# Antibody Fv designs against a Streptomyces acyl carrier protein

The target is an acyl carrier protein from Streptomyces.

Target sequence: MFRRNKIESKNESNGESASEAGPVTEEAIRGWMVDYLQNKLSVDPSQVDTTRSFEDYGLDSRAGIQMCGKLEKFVELRLSPALLYEHSSIDAVATHLGQRLSEESSH

Starting Fv, with each chain numbered sequentially: VH: QITLKESGPTLVKPTQTLTLTCTVSGFSLTLHNVHWIRQPPGKALEWLGVIKVYGPDAYNAAFMSRLTITKDNSKNQVVLTMNNMDPVDTATYYCARENSKTGAAAYWGQGTLVTVSS VL: DIQMTQSPSSLSASVGDRVTITCKASQDIDDELAWYQQKPGKAPKLLIYHASSRDTGVPDRFSGSGYGTDFTFTISSLQPEDIATYFCQQYDSLPYTFGQGTKLEIK

Modelled complex:
Amino acid sequence: MFRRNKIESKNESNGESASEAGPVTEEAIRGWMVDYLQNKLSVDPSQVDTTRSFEDYGLDSRAGIQMCGKLEKFVELRLSPALLYEHSSIDAVATHLGQRLSEESSH
Amino acid sequence: QITLKESGPTLVKPTQTLTLTCTVSGFSLTLHNVHWIRQPPGKALEWLGVIKVYGPDAYNAAFMSRLTITKDNSKNQVVLTMNNMDPVDTATYYCARENSKTGAAAYWGQGTLVTVSS
Amino acid sequence: DIQMTQSPSSLSASVGDRVTITCKASQDIDDELAWYQQKPGKAPKLLIYHASSRDTGVPDRFSGSGYGTDFTFTISSLQPEDIATYFCQQYDSLPYTFGQGTKLEIK
């Protein structure tokens, strides 16, 4: 698993030329969650669909709490225990947290 | 059978740009993350970066200013480009694939030695 | 960056001996630690992942243990073909970092 602020990115970040670690993006969160499903829940790469619900992947409540705890460290935000209930897919969580992180960095 | 193979120049002059190609077989680049890792002679391995299926590519901050990793899924190729080479960049360069179920680098190319010298 | 400190840097032992190598992480990496074997002129070969799980086809004499910051790699009965350098590696966070290696020789 990857920690926040240790990741440098050069993808479609036009206008960003700094070598410093930037804030975690929606796309970084999506990638982290896909990695988590594969590495911790043994989801086959061909079965990954970022629009499907966590329940369809077989994520139970205990595994969801563990995932939220690890994700909280990655994004460096306090996360609700109900996060994966309120945003039930990788895309939904990534969009929600990406927006929240953008708002938090602007104060 | 999963294989990775590094190819490219073995001798580069200081200040030149290095381009290395990792050709993969037995898996799809649309499904698996691929890393570049190097090993200076007699020294520890150094992680350079990863090109990911989902999420942005990631680079070691020490190399980010001169390092780019790209891929062509249809050609089964992952390409490393490193600008402004210096003699301290002399190393064996490896590409490696994660085991998707563990996240550990389970599949390695044989490596290619790149010497940076006048 | 997470520093990986490996001990000893070199080791000489006899066939049949029990060999122990340690690895210490500068911060908590849970169980996200791998052990590799590297023979001269060859790529690293994964032996142990998740601190204690053997990769497919790895002989039973190779084992690992630990959690958090302190990890141990053991060869229960050294064989002639085990002459190699052994590395630990954390994959908890990027950049991946590696121990400096332990060169193992047979007396």

All structures and effects on binding described here are computed predictions, not measurements.

## The CDR-H2 and CDR-H3 loops

Heavy-chain Gly55Arg, in CDR-H2, is predicted to leave binding about the same as in the starting design. The glycine only grazes target Glu27 and Gly31, whereas the arginine rests against target Glu12, and heavy-chain Lys101 gains contact with target Ser42. The added contacts bring no clear benefit, so glycine stays.

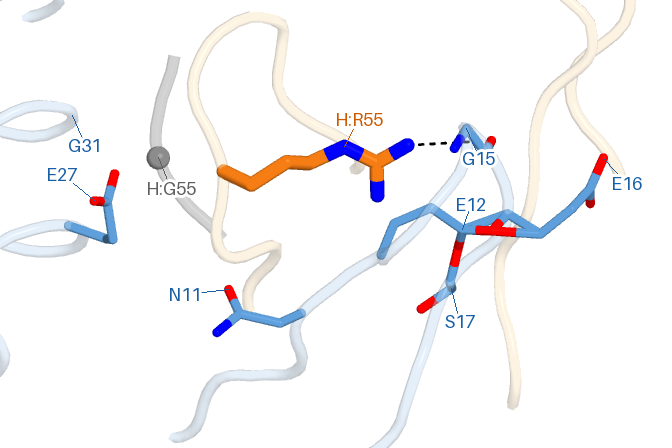
Heavy-chain Gly55Arg, with the old residue in gray, the new one in orange and target residues, including Glu12, Glu27 and Gly31, in blue. In every panel, a dashed line is a polar contact in that particular model; the text follows the consensus of the predictions, so the two can differ.

In CDR-H3, heavy-chain Lys101Leu is predicted to impair binding severely. The lysine makes only glancing contact with target Gln38, Asn39 and Ser42, yet the leucine design cannot be placed reliably on the target. A hydrophobic side chain may suit this polar patch poorly, although such light contacts do not explain the size of the loss.

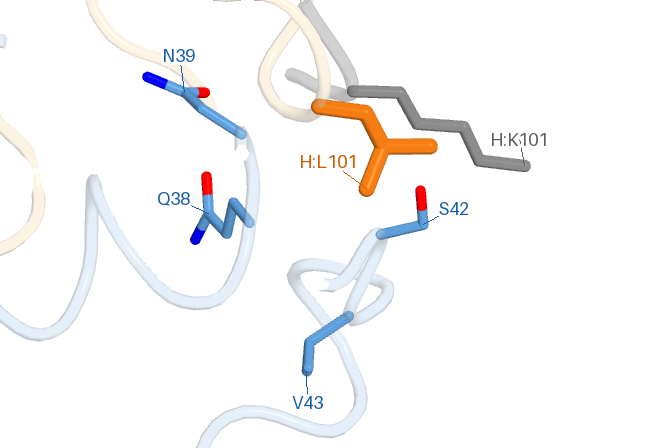
Heavy-chain Lys101Leu, laid onto the earlier pose beside target Gln38, Asn39 and Ser42.

The CDR-H2 replacement heavy-chain Tyr54Glu is predicted to impair binding. The tyrosine lies against target Arg30, Val34, Val48 and Thr50. With glutamate the Fv adopts a different pose, in which the new residue hydrogen-bonds to the backbone of target Ser80, touches Leu83 and forms a salt bridge with Arg100. A carboxylate is probably a poor substitute for a ring that covers valines, and the starting design remains the best design so far.

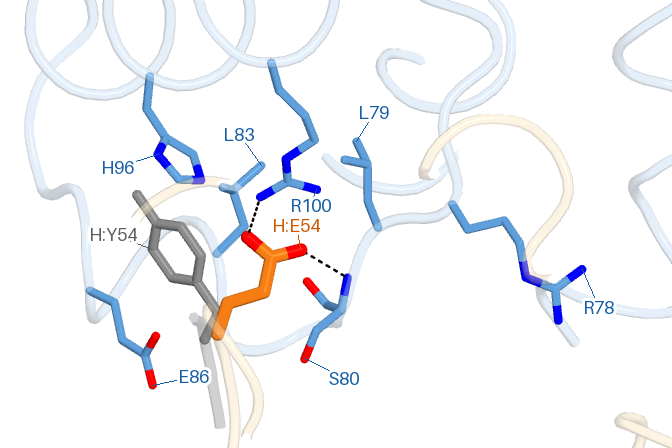
Heavy-chain Tyr54Glu near target Ser80, Leu83 and Arg100, with the earlier Fv laid onto the new pose.

## CDR-L3 and the target's N-terminus

Light-chain Leu94Tyr is predicted to impair binding greatly. The leucine sits against target Phe2, and with tyrosine no dependable complex emerges. The longer, more rigid side chain may not fit the space beside that phenylalanine.

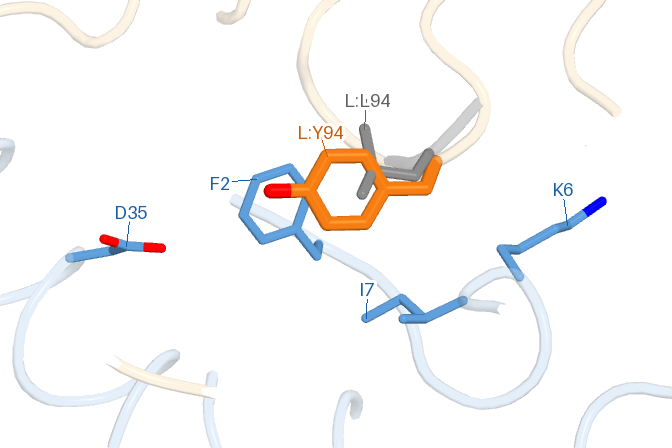
Light-chain Leu94Tyr, overlaid on the earlier pose with target Phe2, Lys6, Ile7 and Asp35.

Nearby, light-chain Asp92Tyr is also predicted to impair binding sharply. The aspartate forms a salt bridge with target Arg3, while the tyrosine design has no trustworthy pose. Losing the charge pair is a likely cause, though added bulk could contribute. Neither CDR-L3 replacement is kept.

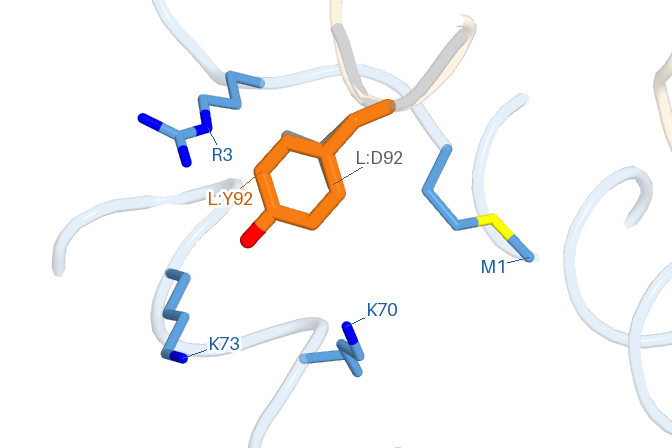
Light-chain Asp92Tyr, laid onto the earlier pose near target Met1, Arg3, Lys70 and Lys73.

## CDR-H2 and the helix around target Val34

Heavy-chain Tyr54Ile is predicted to impair binding by a wide margin. In place of the tyrosine's packing against target Arg30, Val34, Val48 and Thr50, there is no reliable interface to inspect. Hydrophobicity alone appears insufficient, perhaps because a short, branched side chain cannot span the surface that the ring covers.

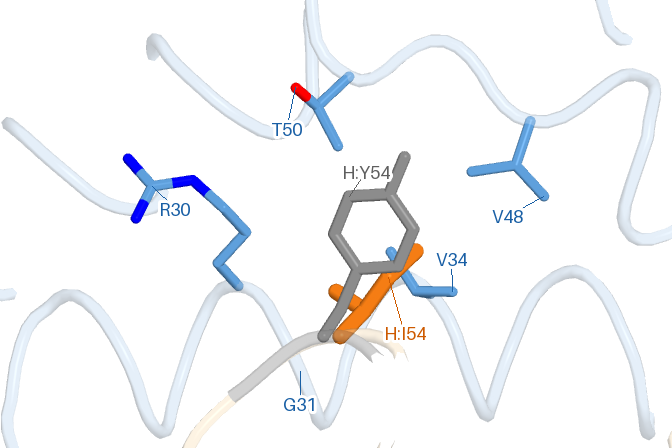
Heavy-chain Tyr54Ile, superposed on the earlier pose with target Arg30, Val34, Val48 and Thr50.

For heavy-chain Lys52Asn, the prediction is a large impairment of binding. The lysine forms a salt bridge with target Asp35, and with asparagine the placement of the Fv becomes uncertain. Asparagine is shorter and neutral, which suggests that reach, positive charge or both matter here.

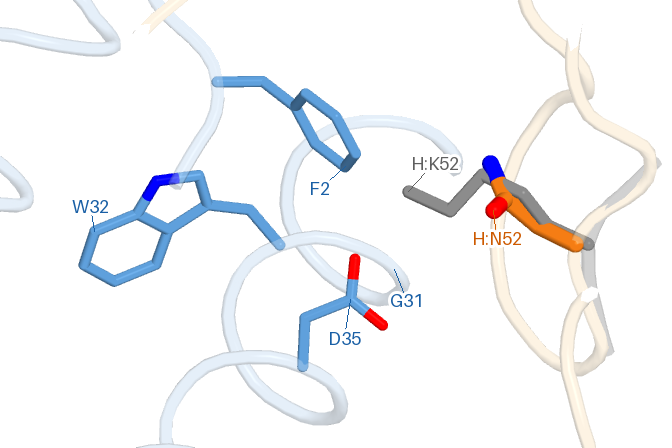
Heavy-chain Lys52Asn, laid onto the earlier pose beside target Gly31, Trp32 and Asp35.

Heavy-chain Tyr54Thr is likewise predicted to impair binding strongly. Threonine offers much less surface to the patch around target Val34 and Val48, and no convincing pose results. Since glutamate, isoleucine and threonine all fall short of tyrosine, the broad aromatic side chain seems to be what this patch favors. The starting design is still the best design so far.

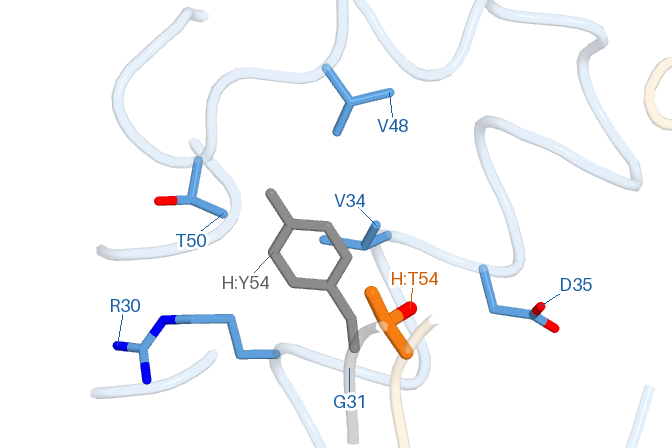
Heavy-chain Tyr54Thr with target Arg30, Val34, Asp35, Val48 and Thr50.

## The CDR-H3 and CDR-L3 loops

Heavy-chain Ser100Asp, in CDR-H3, is predicted to impair binding severely. The serine lies against target Pro45, whereas the aspartate design cannot be positioned with confidence. Burying a charge against a proline ring would probably be costly, and serine stays.

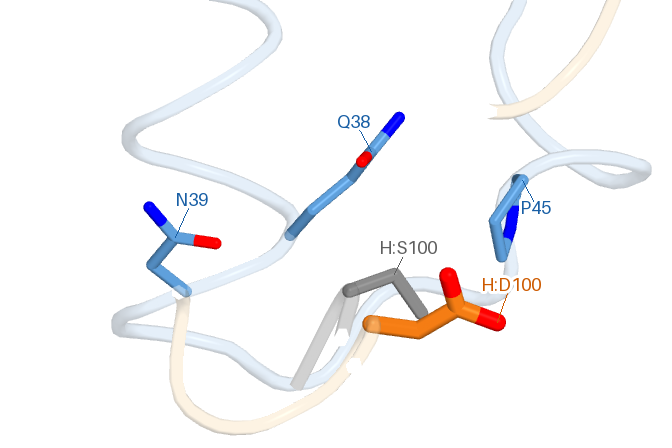
Heavy-chain Ser100Asp, overlaid on the earlier pose near target Gln38, Asn39 and Pro45.

In CDR-L3, light-chain Tyr96Trp is predicted to impair binding greatly. The tyrosine contacts target Phe2, and although tryptophan is also aromatic, it yields no dependable pose and is not kept. As with light-chain Leu94Tyr, the result suggests limited room around Phe2.

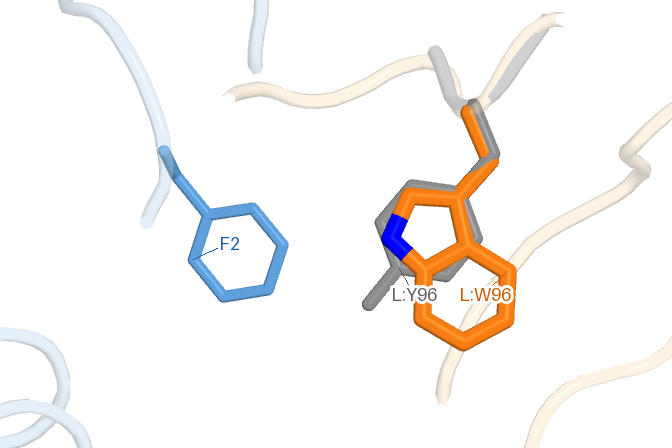
Light-chain Tyr96Trp, laid onto the earlier pose beside target Phe2.

Heavy-chain Thr102Ser, in CDR-H3, is predicted to improve binding. The threonine just brushes target Asn39, and the serine brushes both Gln38 and Asn39. Elsewhere, heavy-chain His32 gains packing against target Pro45. Removing a methyl group while keeping the hydroxyl may let the loops settle more closely, though the local contacts change little. This becomes the best design so far, and Ser102 is carried forward.

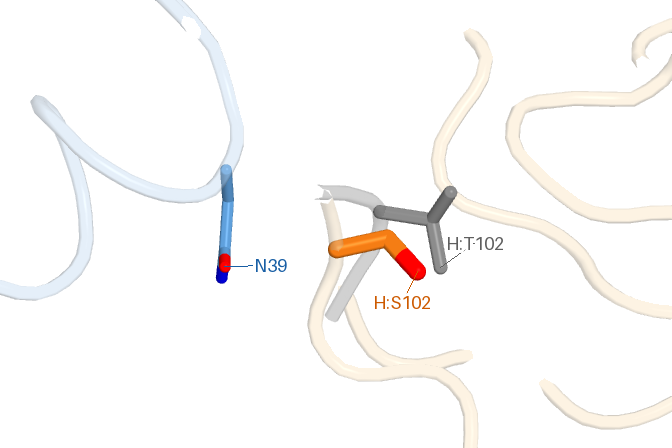
Heavy-chain Thr102Ser beside target Asn39.

## Loops facing the target's N-terminal stretch and adjoining helix

Added to the Ser102 design, light-chain Asp28Leu in CDR-L1 is predicted to impair binding sharply. Neither the aspartate in that design nor the leucine holds a steady contact with the target, but the pose shifts. Direct contacts do not explain the loss, and aspartate is retained.

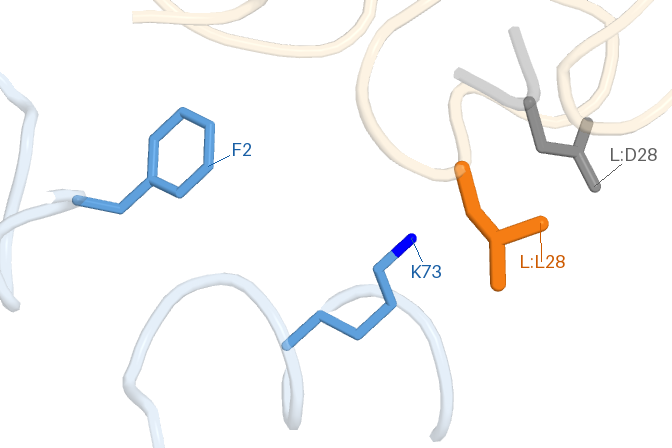
Light-chain Asp28Leu with target Phe2 and Lys73.

On the same background, heavy-chain Asp57Asn in CDR-H2 is predicted to improve binding. The aspartate sits close to target Glu12, another negative charge. Asparagine, similar in size but neutral, lightly touches target Glu8 in a shifted pose. Relief of repulsion is a more plausible cause than this faint new contact. The best design so far now carries both Ser102 and Asn57.

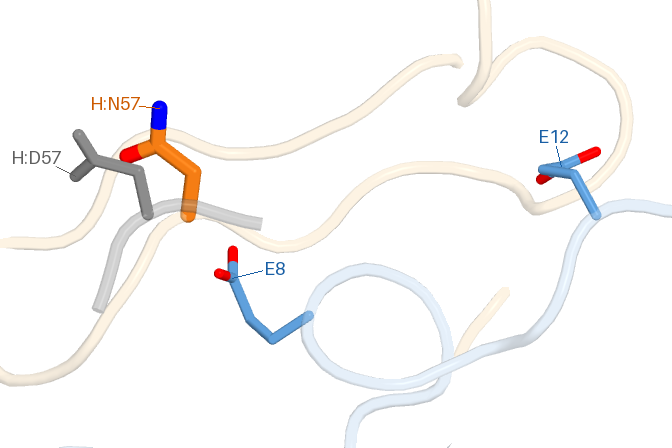
Heavy-chain Asp57Asn near target Glu8 and Glu12.

In CDR-H1, heavy-chain Asn33Ile is predicted to impair binding strongly. The asparagine hydrogen-bonds to target Asp35 in the starting design, though it only grazes that residue in the best design so far. Isoleucine gives no reliable pose, possibly because it puts a branched, nonpolar group beside the carboxylate. Asparagine stays.

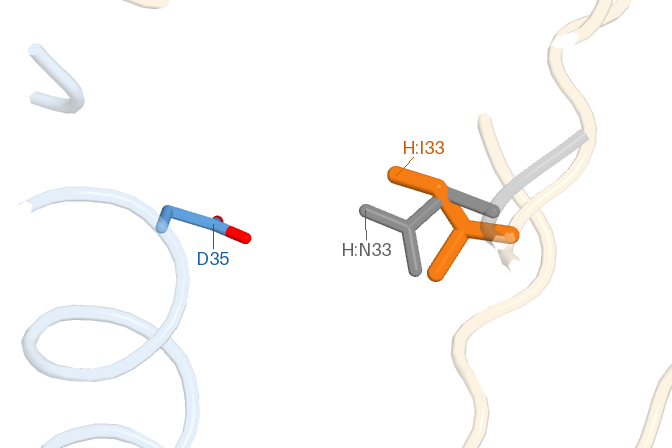
Heavy-chain Asn33Ile, superposed on the earlier pose beside target Asp35.

Light-chain Tyr91Ile, in CDR-L3, is predicted to improve binding over the design with Ser102 and Asn57. There the tyrosine scarcely reaches target Asn39. With isoleucine the pose shifts, and the residue's backbone hydrogen-bonds to the backbone of target Met1. Light-chain Asp30 gains a salt bridge with target Arg3, while light-chain Glu32 and Asp92 gain packing against target Phe2 and Arg3, respectively. Tyrosine makes the same kind of bond to Met1 in the starting design, so the smaller side chain probably helps indirectly, by letting the target's N-terminus seat better. The replacement is kept.

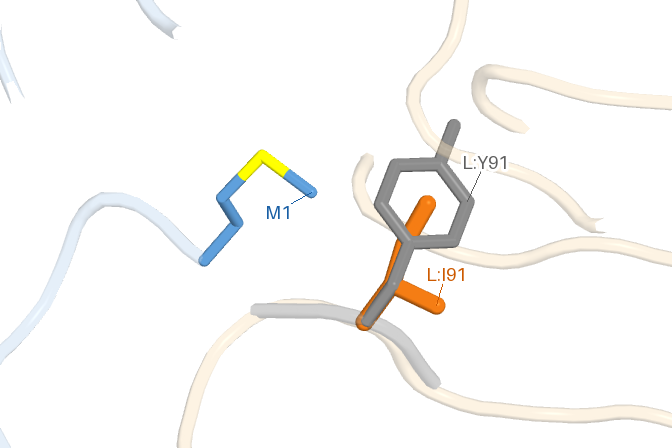
Light-chain Tyr91Ile beside target Met1, with the earlier Fv laid onto the new pose.

## The whole interface

The best design overall combines heavy-chain Asp57Asn and Thr102Ser with light-chain Tyr91Ile. Together they are predicted to improve binding greatly over the starting design, and the interface is modelled with confidence.

Final Fv: VH: QITLKESGPTLVKPTQTLTLTCTVSGFSLTLHNVHWIRQPPGKALEWLGVIKVYGPNAYNAAFMSRLTITKDNSKNQVVLTMNNMDPVDTATYYCARENSKSGAAAYWGQGTLVTVSS VL: DIQMTQSPSSLSASVGDRVTITCKASQDIDDELAWYQQKPGKAPKLLIYHASSRDTGVPDRFSGSGYGTDFTFTISSLQPEDIATYFCQQIDSLPYTFGQGTKLEIK

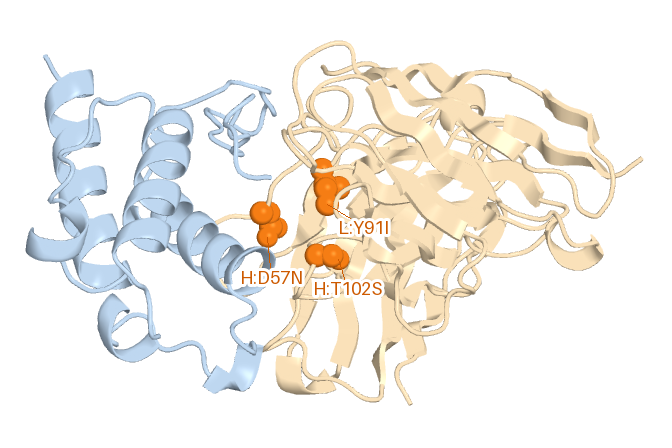
The final complex, with the target in pale blue, the Fv in pale orange, and heavy-chain Asn57 and Ser102 and light-chain Ile91 as orange spheres.

On the heavy chain, the predictions favor aromatic Tyr54 over target Val34 and Val48, positive Lys52 and polar Asn33 near target Asp35, and neutral Asn57 near target Glu8 and Glu12. In CDR-H3 they favor small, polar serines at 100 and 102, with Lys101 between them. Heavy-chain framework residues Met64, Leu67 and Thr68 also hydrogen-bond with target Lys10, although no replacement tests their importance.

On the light chain, the favored design presents acidic side chains to basic ones: Asp92 to target Arg3, Asp30 to target Arg3 and Lys70, and Asp31 and Glu32 to target Lys40. Of these, only Asp92 is tested by replacement. Ile91, Leu94 and Tyr96 are the preferred residues along the target's N-terminus, and Asp28 is worth keeping even though its role is unclear.

The predictions argue against extra bulk at light-chain 94 and 96, negative charge at heavy-chain 54, 57 and 100, and smaller nonaromatic residues at heavy-chain 54. They also disfavor removing the charge at heavy-chain 52 or light-chain 92, and placing aliphatic side chains at heavy-chain 33 and 101 or light-chain 28.